Student: The target is a QLRG family DNA packaging protein from Negativicutes: MILEELKNYLRTDSNEDDPLIERLAEIADSYIRNSVSNYDEKMKNSDFVKLSDMAKLAIVAELYENRNDTKQQDYSFTIRSIIEQLKWSY

The starting antibody Fv, numbered sequentially along each chain, is: VH: QVQLVQSGAEVKKPGASVKVSCKASGYTFTDYGIHWVRQAPGQGLEWMGRIYPYDGNTKYAPRLQDRVTMTRDTSTSTVYMELSSLRSEDTAVYYCARDGYDYDDPLAVWGQGTTVTVSS VL: DVVMTQSPLSLPVTLGQPASISCKSSQSLFLKGLGDFLNWFQQRPGQSPRRLIYKASKRDSGVPDRFSGSGSGTDFTLKISRVEAEDVGVYYCMQDLYLPFTFGQGTRLEIK

Tutor: Every structure and binding outcome here is a computed prediction, and nothing has been measured.

Student: Light-chain Asp96 holds target Arg23 through a salt bridge and a backbone hydrogen bond. What does D96G do to affinity?

Tutor: It lowers predicted affinity, so the parent sequence stays. The variant has no reliable modelled pose to inspect, but losing the negative charge opposite arginine is a plausible cause.

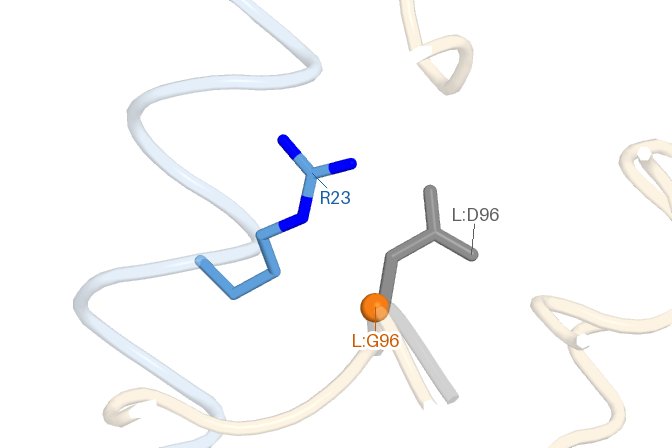
Light-chain D96G beside target Arg23, with the old side chain gray, the new one orange and target residues blue. Each close-up shows one of several predicted models, with close polar atoms joined by dashes; the discussion ignores those that don't recur across predictions.

Student: Light-chain Lys32 touches target Asn66, salt-bridges Asp69 and hydrogen-bonds Gln73, while light-chain Gly33 bonds through its backbone to target Gln72. Do K32N and G33T together weaken binding?

Tutor: No, they strengthen predicted binding, and this becomes the parent sequence. Asn32 hydrogen-bonds the target backbone at Asp69, Lys71 and Gln73. Thr33 keeps the Gln72 bond, adds one to the Gln73 backbone and lies against Gln73, Asp74 and Tyr75. Heavy-chain Asp31 also gains a salt bridge to target Arg33. A closer fit to the target loop probably helps, though neither edit can be credited alone.

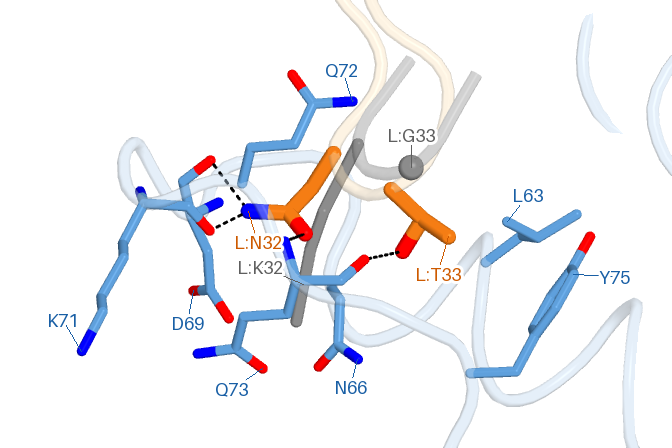
Light-chain K32N and G33T with target Asn66, Asp69, Lys71, Gln72, Gln73 and Tyr75.

Student: Light-chain Asn32 now bonds to that loop's backbone. How does N32L alter recognition?

Tutor: Recognition is predicted to worsen. Leucine rests against target Asn66, Lys71, Gln72 and Gln73, but its side chain cannot hydrogen-bond, and light-chain Thr33 also loses its Gln73 bond. This position seems to need a polar group.

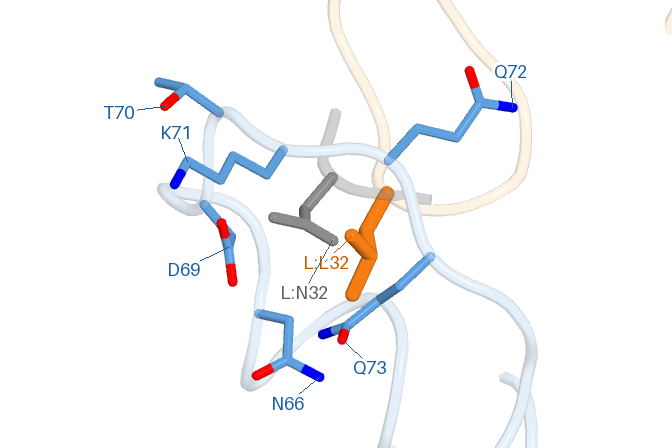
Light-chain N32L among target Asn66 and Asp69 through Gln73.

Student: Light-chain Leu99 touches target Glu22 and Arg23 and shares a backbone-to-backbone hydrogen bond with Pro19. If we swap in L99H, does the binder hold on any differently?

Tutor: Yes, it is predicted to hold on better, and the edit is kept. Histidine preserves those contacts and also reaches target Glu26 with a hydrogen bond. The gain likely comes from adding a polar contact without disturbing the backbone pairing.

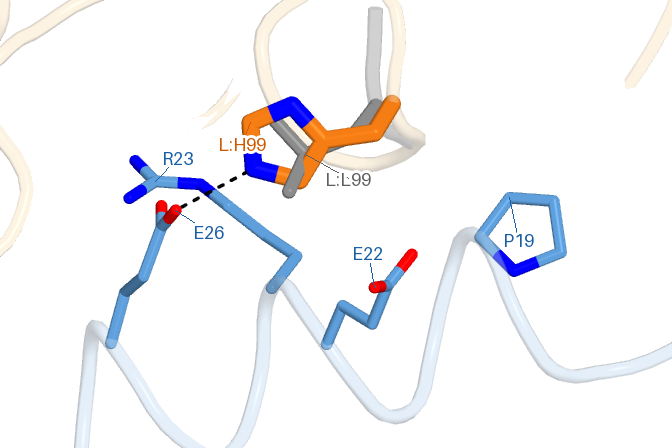
Light-chain L99H with target Pro19, Glu22, Arg23 and Glu26.

Student: Light-chain Phe30 only grazes target Arg67 and Asp69, and light-chain Leu34 rests on target Leu63. Do F30Y and L34Y strengthen or weaken the complex?

Tutor: They strengthen the modelled complex, and both join the parent sequence. Tyr30 hydrogen-bonds the target backbone at Thr70 and Gln72. Tyr34 spans target Ile27, Leu63 and Tyr75, hydrogen-bonding the last. Tyrosine's ring and hydroxyl may suit this mixed nonpolar and polar surface, but each edit's share is unknown.

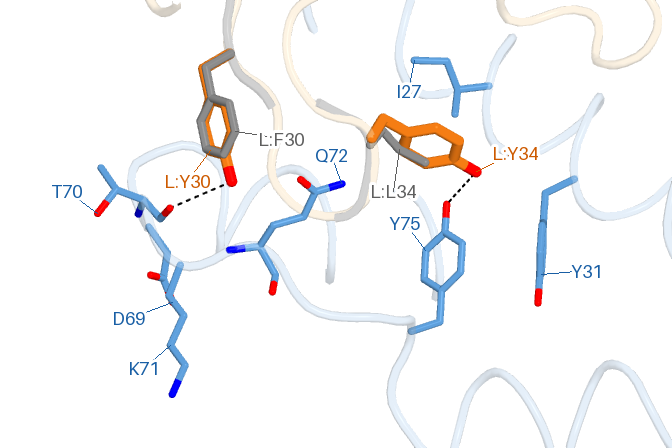
Light-chain F30Y and L34Y with target Ile27, Thr70, Gln72 and Tyr75.

Student: Heavy-chain Asp104 and light-chain Asp96 both make backbone hydrogen bonds to target Arg23, and Asp96 adds its salt bridge. Would a variant with heavy-chain D104I and light-chain D96E beat the parent sequence?

Tutor: Probably not; they are predicted to be about even, so neither edit is kept. Glu96 retains both interactions, suggesting that either acid can serve. Ile104 trades its bond for contact with target Ile27, while heavy-chain Tyr103 picks up a backbone bond to target Arg23, perhaps compensating.

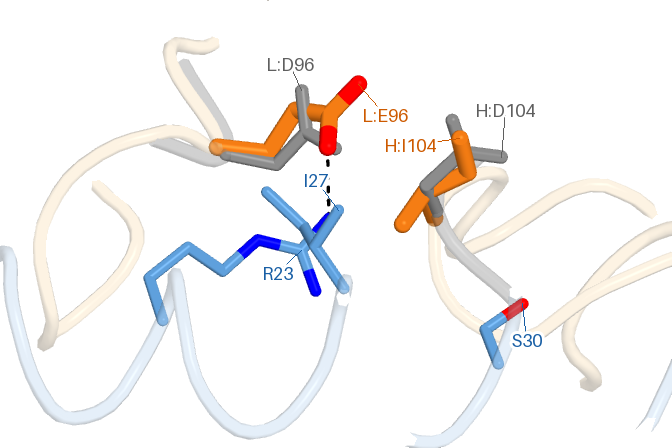
Heavy-chain D104I and light-chain D96E with target Arg23, Ile27 and Ser30.

Student: Light-chain Tyr30 bonds to the backbone of target Thr70 and Gln72, and light-chain Gly35 just brushes Gln72. What do Y30V and G35H do to affinity?

Tutor: They lower predicted affinity sharply. Val30 scarcely reaches the target, His35 finds no lasting partner, and light-chain Asn32 loses its bonds to target Asp69 and Lys71. Removing the hydroxyl may loosen the binder's loop, or replacing a flexible glycine may distort it.

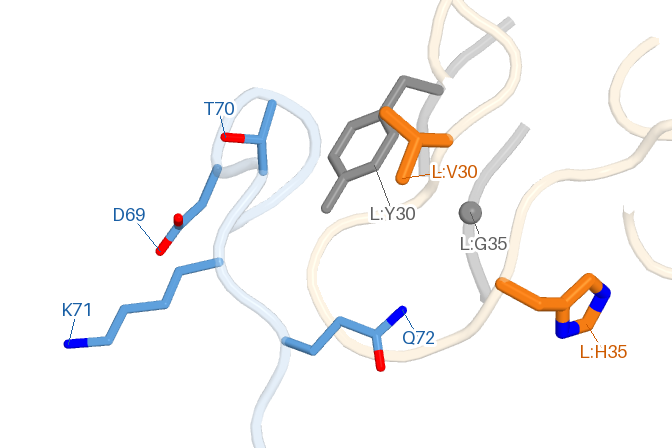
Light-chain Y30V and G35H with target Asp69, Thr70, Lys71 and Gln72.

Student: Light-chain Leu31 sits against target Leu24 and Leu63. Does L31I weaken binding?

Tutor: Yes, in the prediction it does. Isoleucine keeps both partners and also touches target Arg67, so the contacts don't explain the drop. Branching nearer the backbone may fit less comfortably.

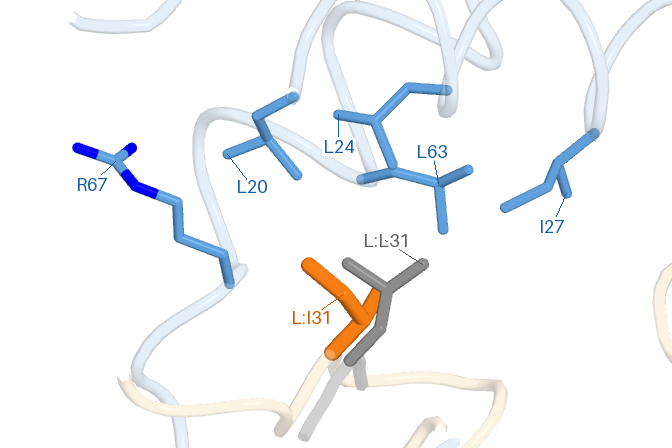
Light-chain L31I with target Leu20, Leu24, Ile27, Leu63 and Arg67.

Student: Heavy-chain Asp102 skims target Ser30 and Asn34, while light-chain His99 bonds to target Pro19 and Glu26. How do D102N and H99Y alter recognition?

Tutor: Modelled recognition worsens. Asn102 gains hydrogen bonds to target Ser30 and Asn34. Tyr99 keeps the Glu26 bond but loses the Pro19 backbone pairing, and light-chain Asn32 loses bonds to the target loop. Those losses may outweigh the gains, though this variant cannot separate the edits.

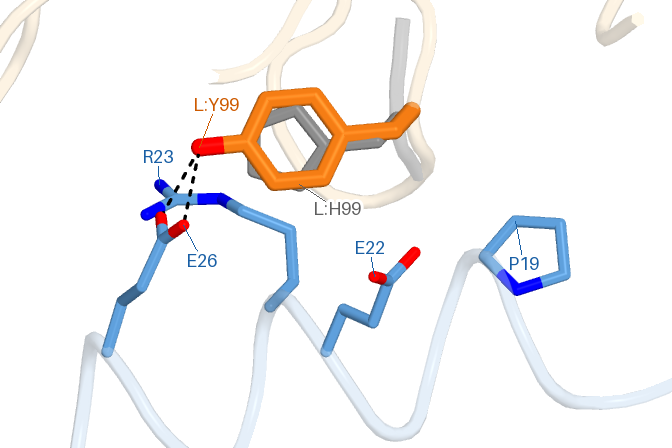
Light-chain H99Y with target Pro19, Glu22, Arg23 and Glu26.

Student: Light-chain Thr33 hydrogen-bonds target Gln72 and Gln73 and touches Asp74 and Tyr75. With T33L, does the binder hold on any differently?

Tutor: Yes, it is expected to hold on better, making this the parent sequence. Leucine gives up those bonds and lies along target Gln72 through Tyr75. Its light-chain neighbours switch partners, with Tyr30 bonding to the target backbone at Asp69 and Asn32 at Asn66. Broader packing, helped by that rearrangement, probably outweighs the lost bonds.

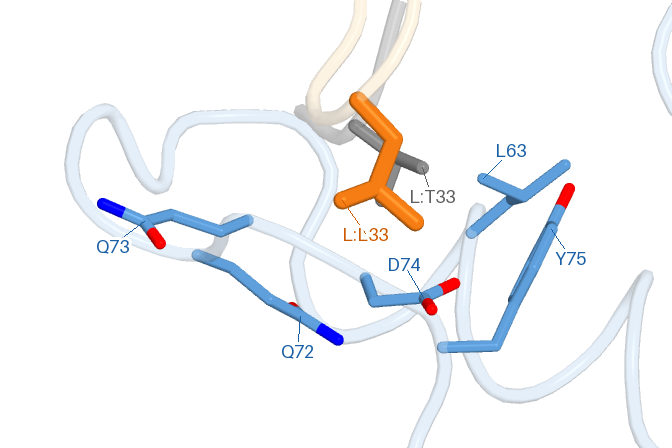
Light-chain T33L with target Leu63 and Gln72 through Tyr75.

Student: Heavy-chain Tyr103 makes only glancing contact with target Ser30. Does Y103N strengthen or weaken the complex?

Tutor: Neither, by prediction, so the parent sequence stands. Asn103 is similarly peripheral, although heavy-chain Asp102 gains backbone bonds to target Ser30 and Asn34. The ring apparently contributes little.

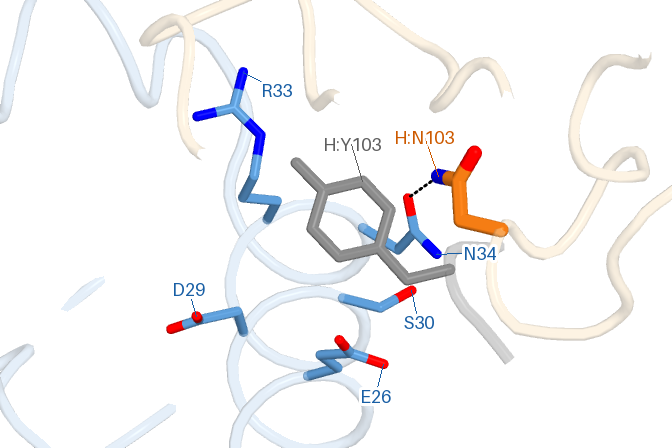
Heavy-chain Y103N with target Ser30, Arg33 and Asn34.

Student: Heavy-chain Tyr54 hardly reaches target Arg33. If Y54Q were built, would it beat the parent sequence?

Tutor: Probably not; predicted binding is about even, and tyrosine stays. Glutamine only brushes target Arg33 and Asp40, so this position likely lies too near the edge to matter much.

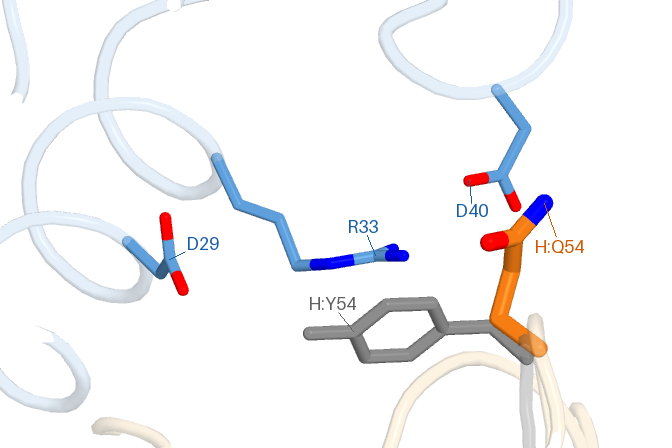
Heavy-chain Y54Q with target Asp29, Arg33 and Asp40.

Student: Light-chain Phe37 leans on target Ile27. What does F37D do to affinity?

Tutor: It greatly lowers predicted affinity. Aspartate makes no stable contact, and heavy-chain Asp104 now meets target Ile27 and loses its Arg23 bond. Replacing a ring with a short, charged side chain probably leaves that nonpolar patch poorly covered.

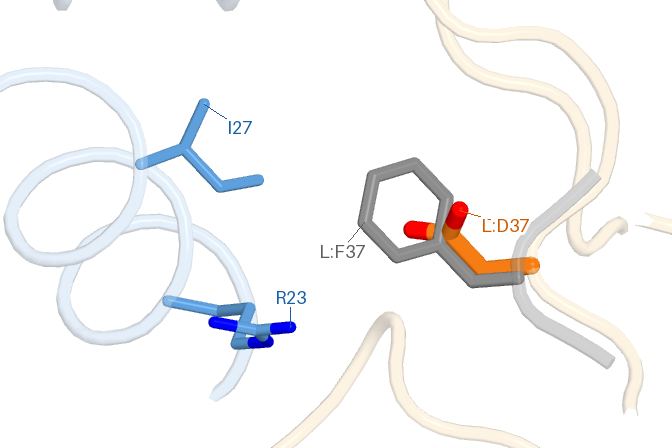
Light-chain F37D with target Arg23 and Ile27.

Student: Heavy-chain Arg50 salt-bridges target Glu26, and light-chain Leu33 lines target Gln72 through Tyr75. Do R50Y and L33H weaken binding?

Tutor: Yes, computed binding is weaker. Tyr50 hydrogen-bonds Glu26 without pairing its charge. His33 bonds to target Glu62 and the Gln73 backbone, but light-chain Tyr34 no longer rests on target Tyr75. Either the lost salt bridge or the disturbed packing could be responsible.

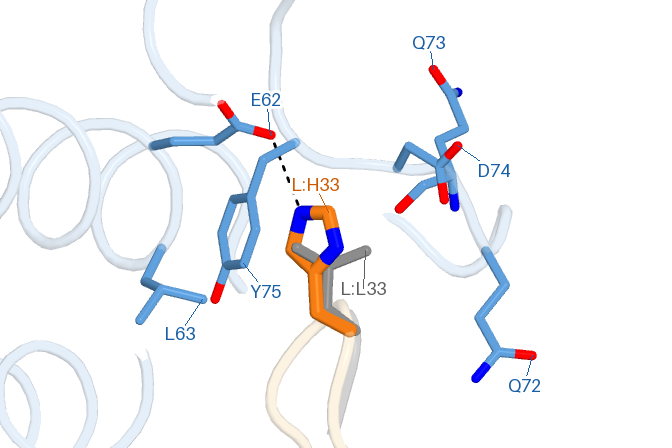
Light-chain L33H with target Glu62, Leu63 and Gln72 through Tyr75.

Student: Light-chain Asp96 still pairs with target Arg23. How does D96W alter recognition?

Tutor: Predicted recognition worsens. Tryptophan keeps the backbone bond but loses the salt bridge. Heavy-chain Asp104 and light-chain His99 also lose their backbone bonds to the target. Since glycine also falls short and glutamate is tolerated in a paired edit, negative charge seems to be what matters.

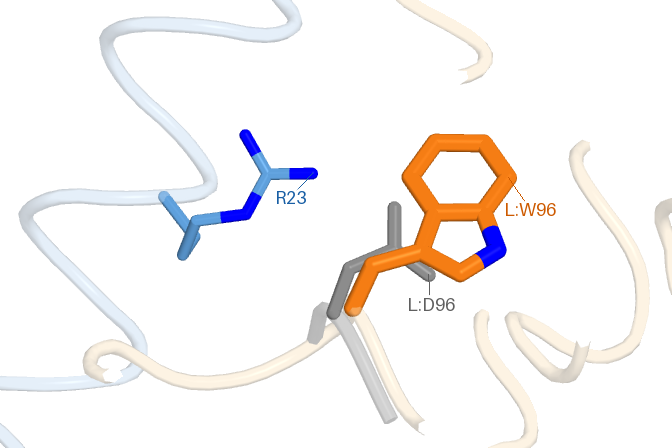
Light-chain D96W beside target Arg23.

Student: Heavy-chain Lys59 salt-bridges target Glu22, while heavy-chain Asp102 now has no consistent partner. With K59H and D102Y, does the binder hold on any differently?

Tutor: Not really; the predicted hold is much the same, and neither edit is kept. His59 touches Glu22 without the salt bridge, while Tyr102 meets target Asn34 and makes a backbone bond to Ser30. The changes may cancel, or both may be minor.

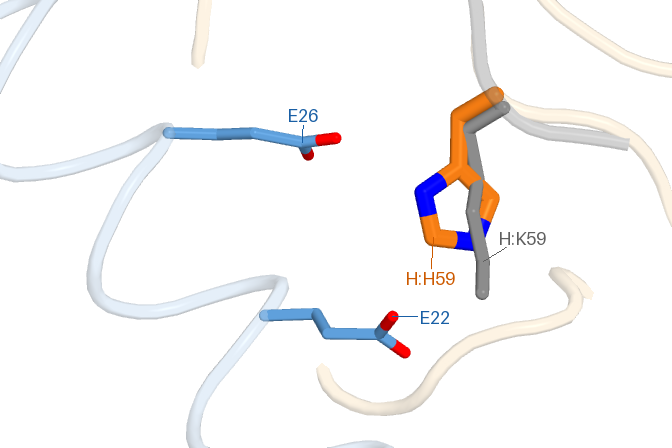
Heavy-chain K59H with target Glu22 and Glu26.

Student: Light-chain Tyr34 spans target Ile27, Leu63 and Tyr75, and light-chain Leu97 touches target Leu20. Do Y34R and L97F strengthen or weaken the complex?

Tutor: They weaken the modelled complex severely. Arg34 retains only Ile27. Phe97 adds contacts with target Arg23 and Ile27, but light-chain Tyr98 and His99 lose their hold on target Pro19. A charge on the nonpolar patch and crowding by the larger ring are both plausible causes.

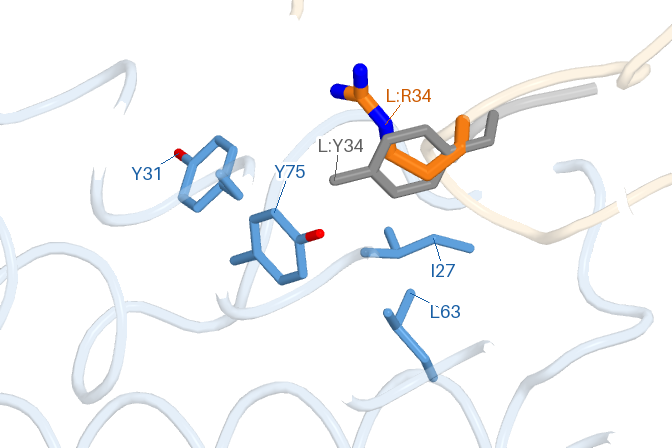
Light-chain Y34R with target Ile27, Tyr31, Leu63 and Tyr75.

Student: Light-chain His99 bonds to target Pro19 and Glu26 and touches Glu22 and Arg23. Would H99Y alone beat the parent sequence?

Tutor: Probably not; it is predicted to fall short. Tyrosine keeps the other contacts but again loses the Pro19 backbone bond. Leucine makes only the Pro19 bond and tyrosine only the Glu26 bond, so histidine likely does best by making both.

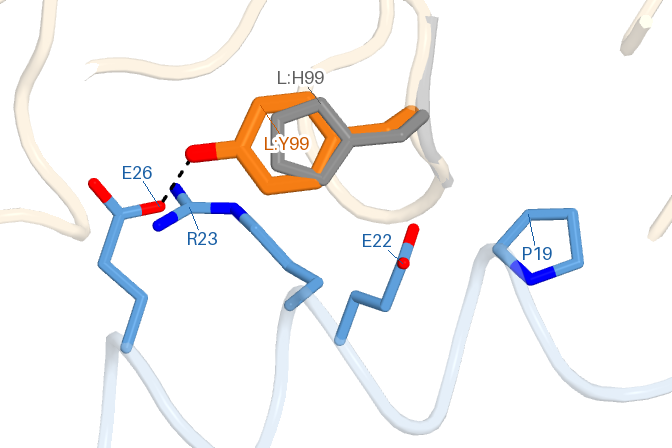
Light-chain H99Y beside target Pro19, Glu22, Arg23 and Glu26.

Student: Which design is best overall?

Tutor: The one carrying light-chain F30Y, K32N, G33L (by way of threonine), L34Y and L99H, with the heavy chain unchanged. It has a confidently modelled interface and is predicted to bind far better than the start: VH: QVQLVQSGAEVKKPGASVKVSCKASGYTFTDYGIHWVRQAPGQGLEWMGRIYPYDGNTKYAPRLQDRVTMTRDTSTSTVYMELSSLRSEDTAVYYCARDGYDYDDPLAVWGQGTTVTVSS VL: DVVMTQSPLSLPVTLGQPASISCKSSQSLYLNLYGDFLNWFQQRPGQSPRRLIYKASKRDSGVPDRFSGSGSGTDFTLKISRVEAEDVGVYYCMQDLYHPFTFGQGTRLEIK

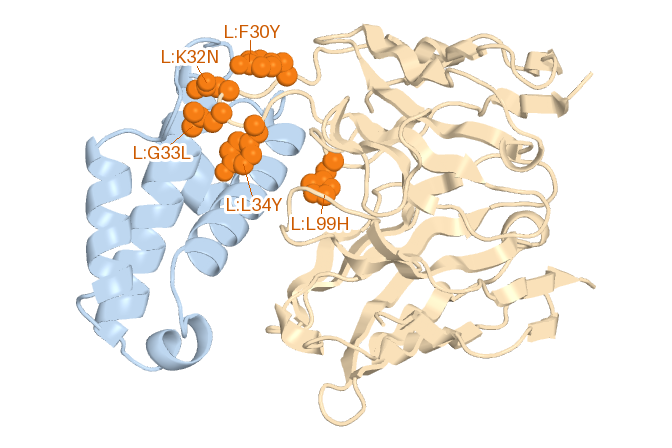
The whole final complex, with the target pale blue, the binder pale orange and side chains that differ from the start as orange spheres.

Student: So what does this target want from a binder?

Tutor: The predictions favor an interface carried mainly by the light chain. Along the target helix, they favor an acid at light-chain 96 facing target Arg23, and histidine at light-chain 99 linking target Pro19 and Glu26. The nonpolar surface of target Leu24, Ile27 and Leu63 suits light-chain Leu31 and the rings of Tyr34 and Phe37.

Against the target stretch from Asn66 to Tyr75, they favor side chains that hydrogen-bond its backbone, light-chain Tyr30 and Asn32, with Leu33 packing alongside. Heavy-chain 54 and 103 look tolerant, while heavy-chain Arg50 and light-chain Gly35 seem worth keeping, though that evidence comes from paired edits.

In the light chain, the predictions argue against putting charge on the nonpolar patch, removing the acid at 96, making 32 nonpolar, using isoleucine at 31, or adding bulk that costs the backbone bond to target Pro19.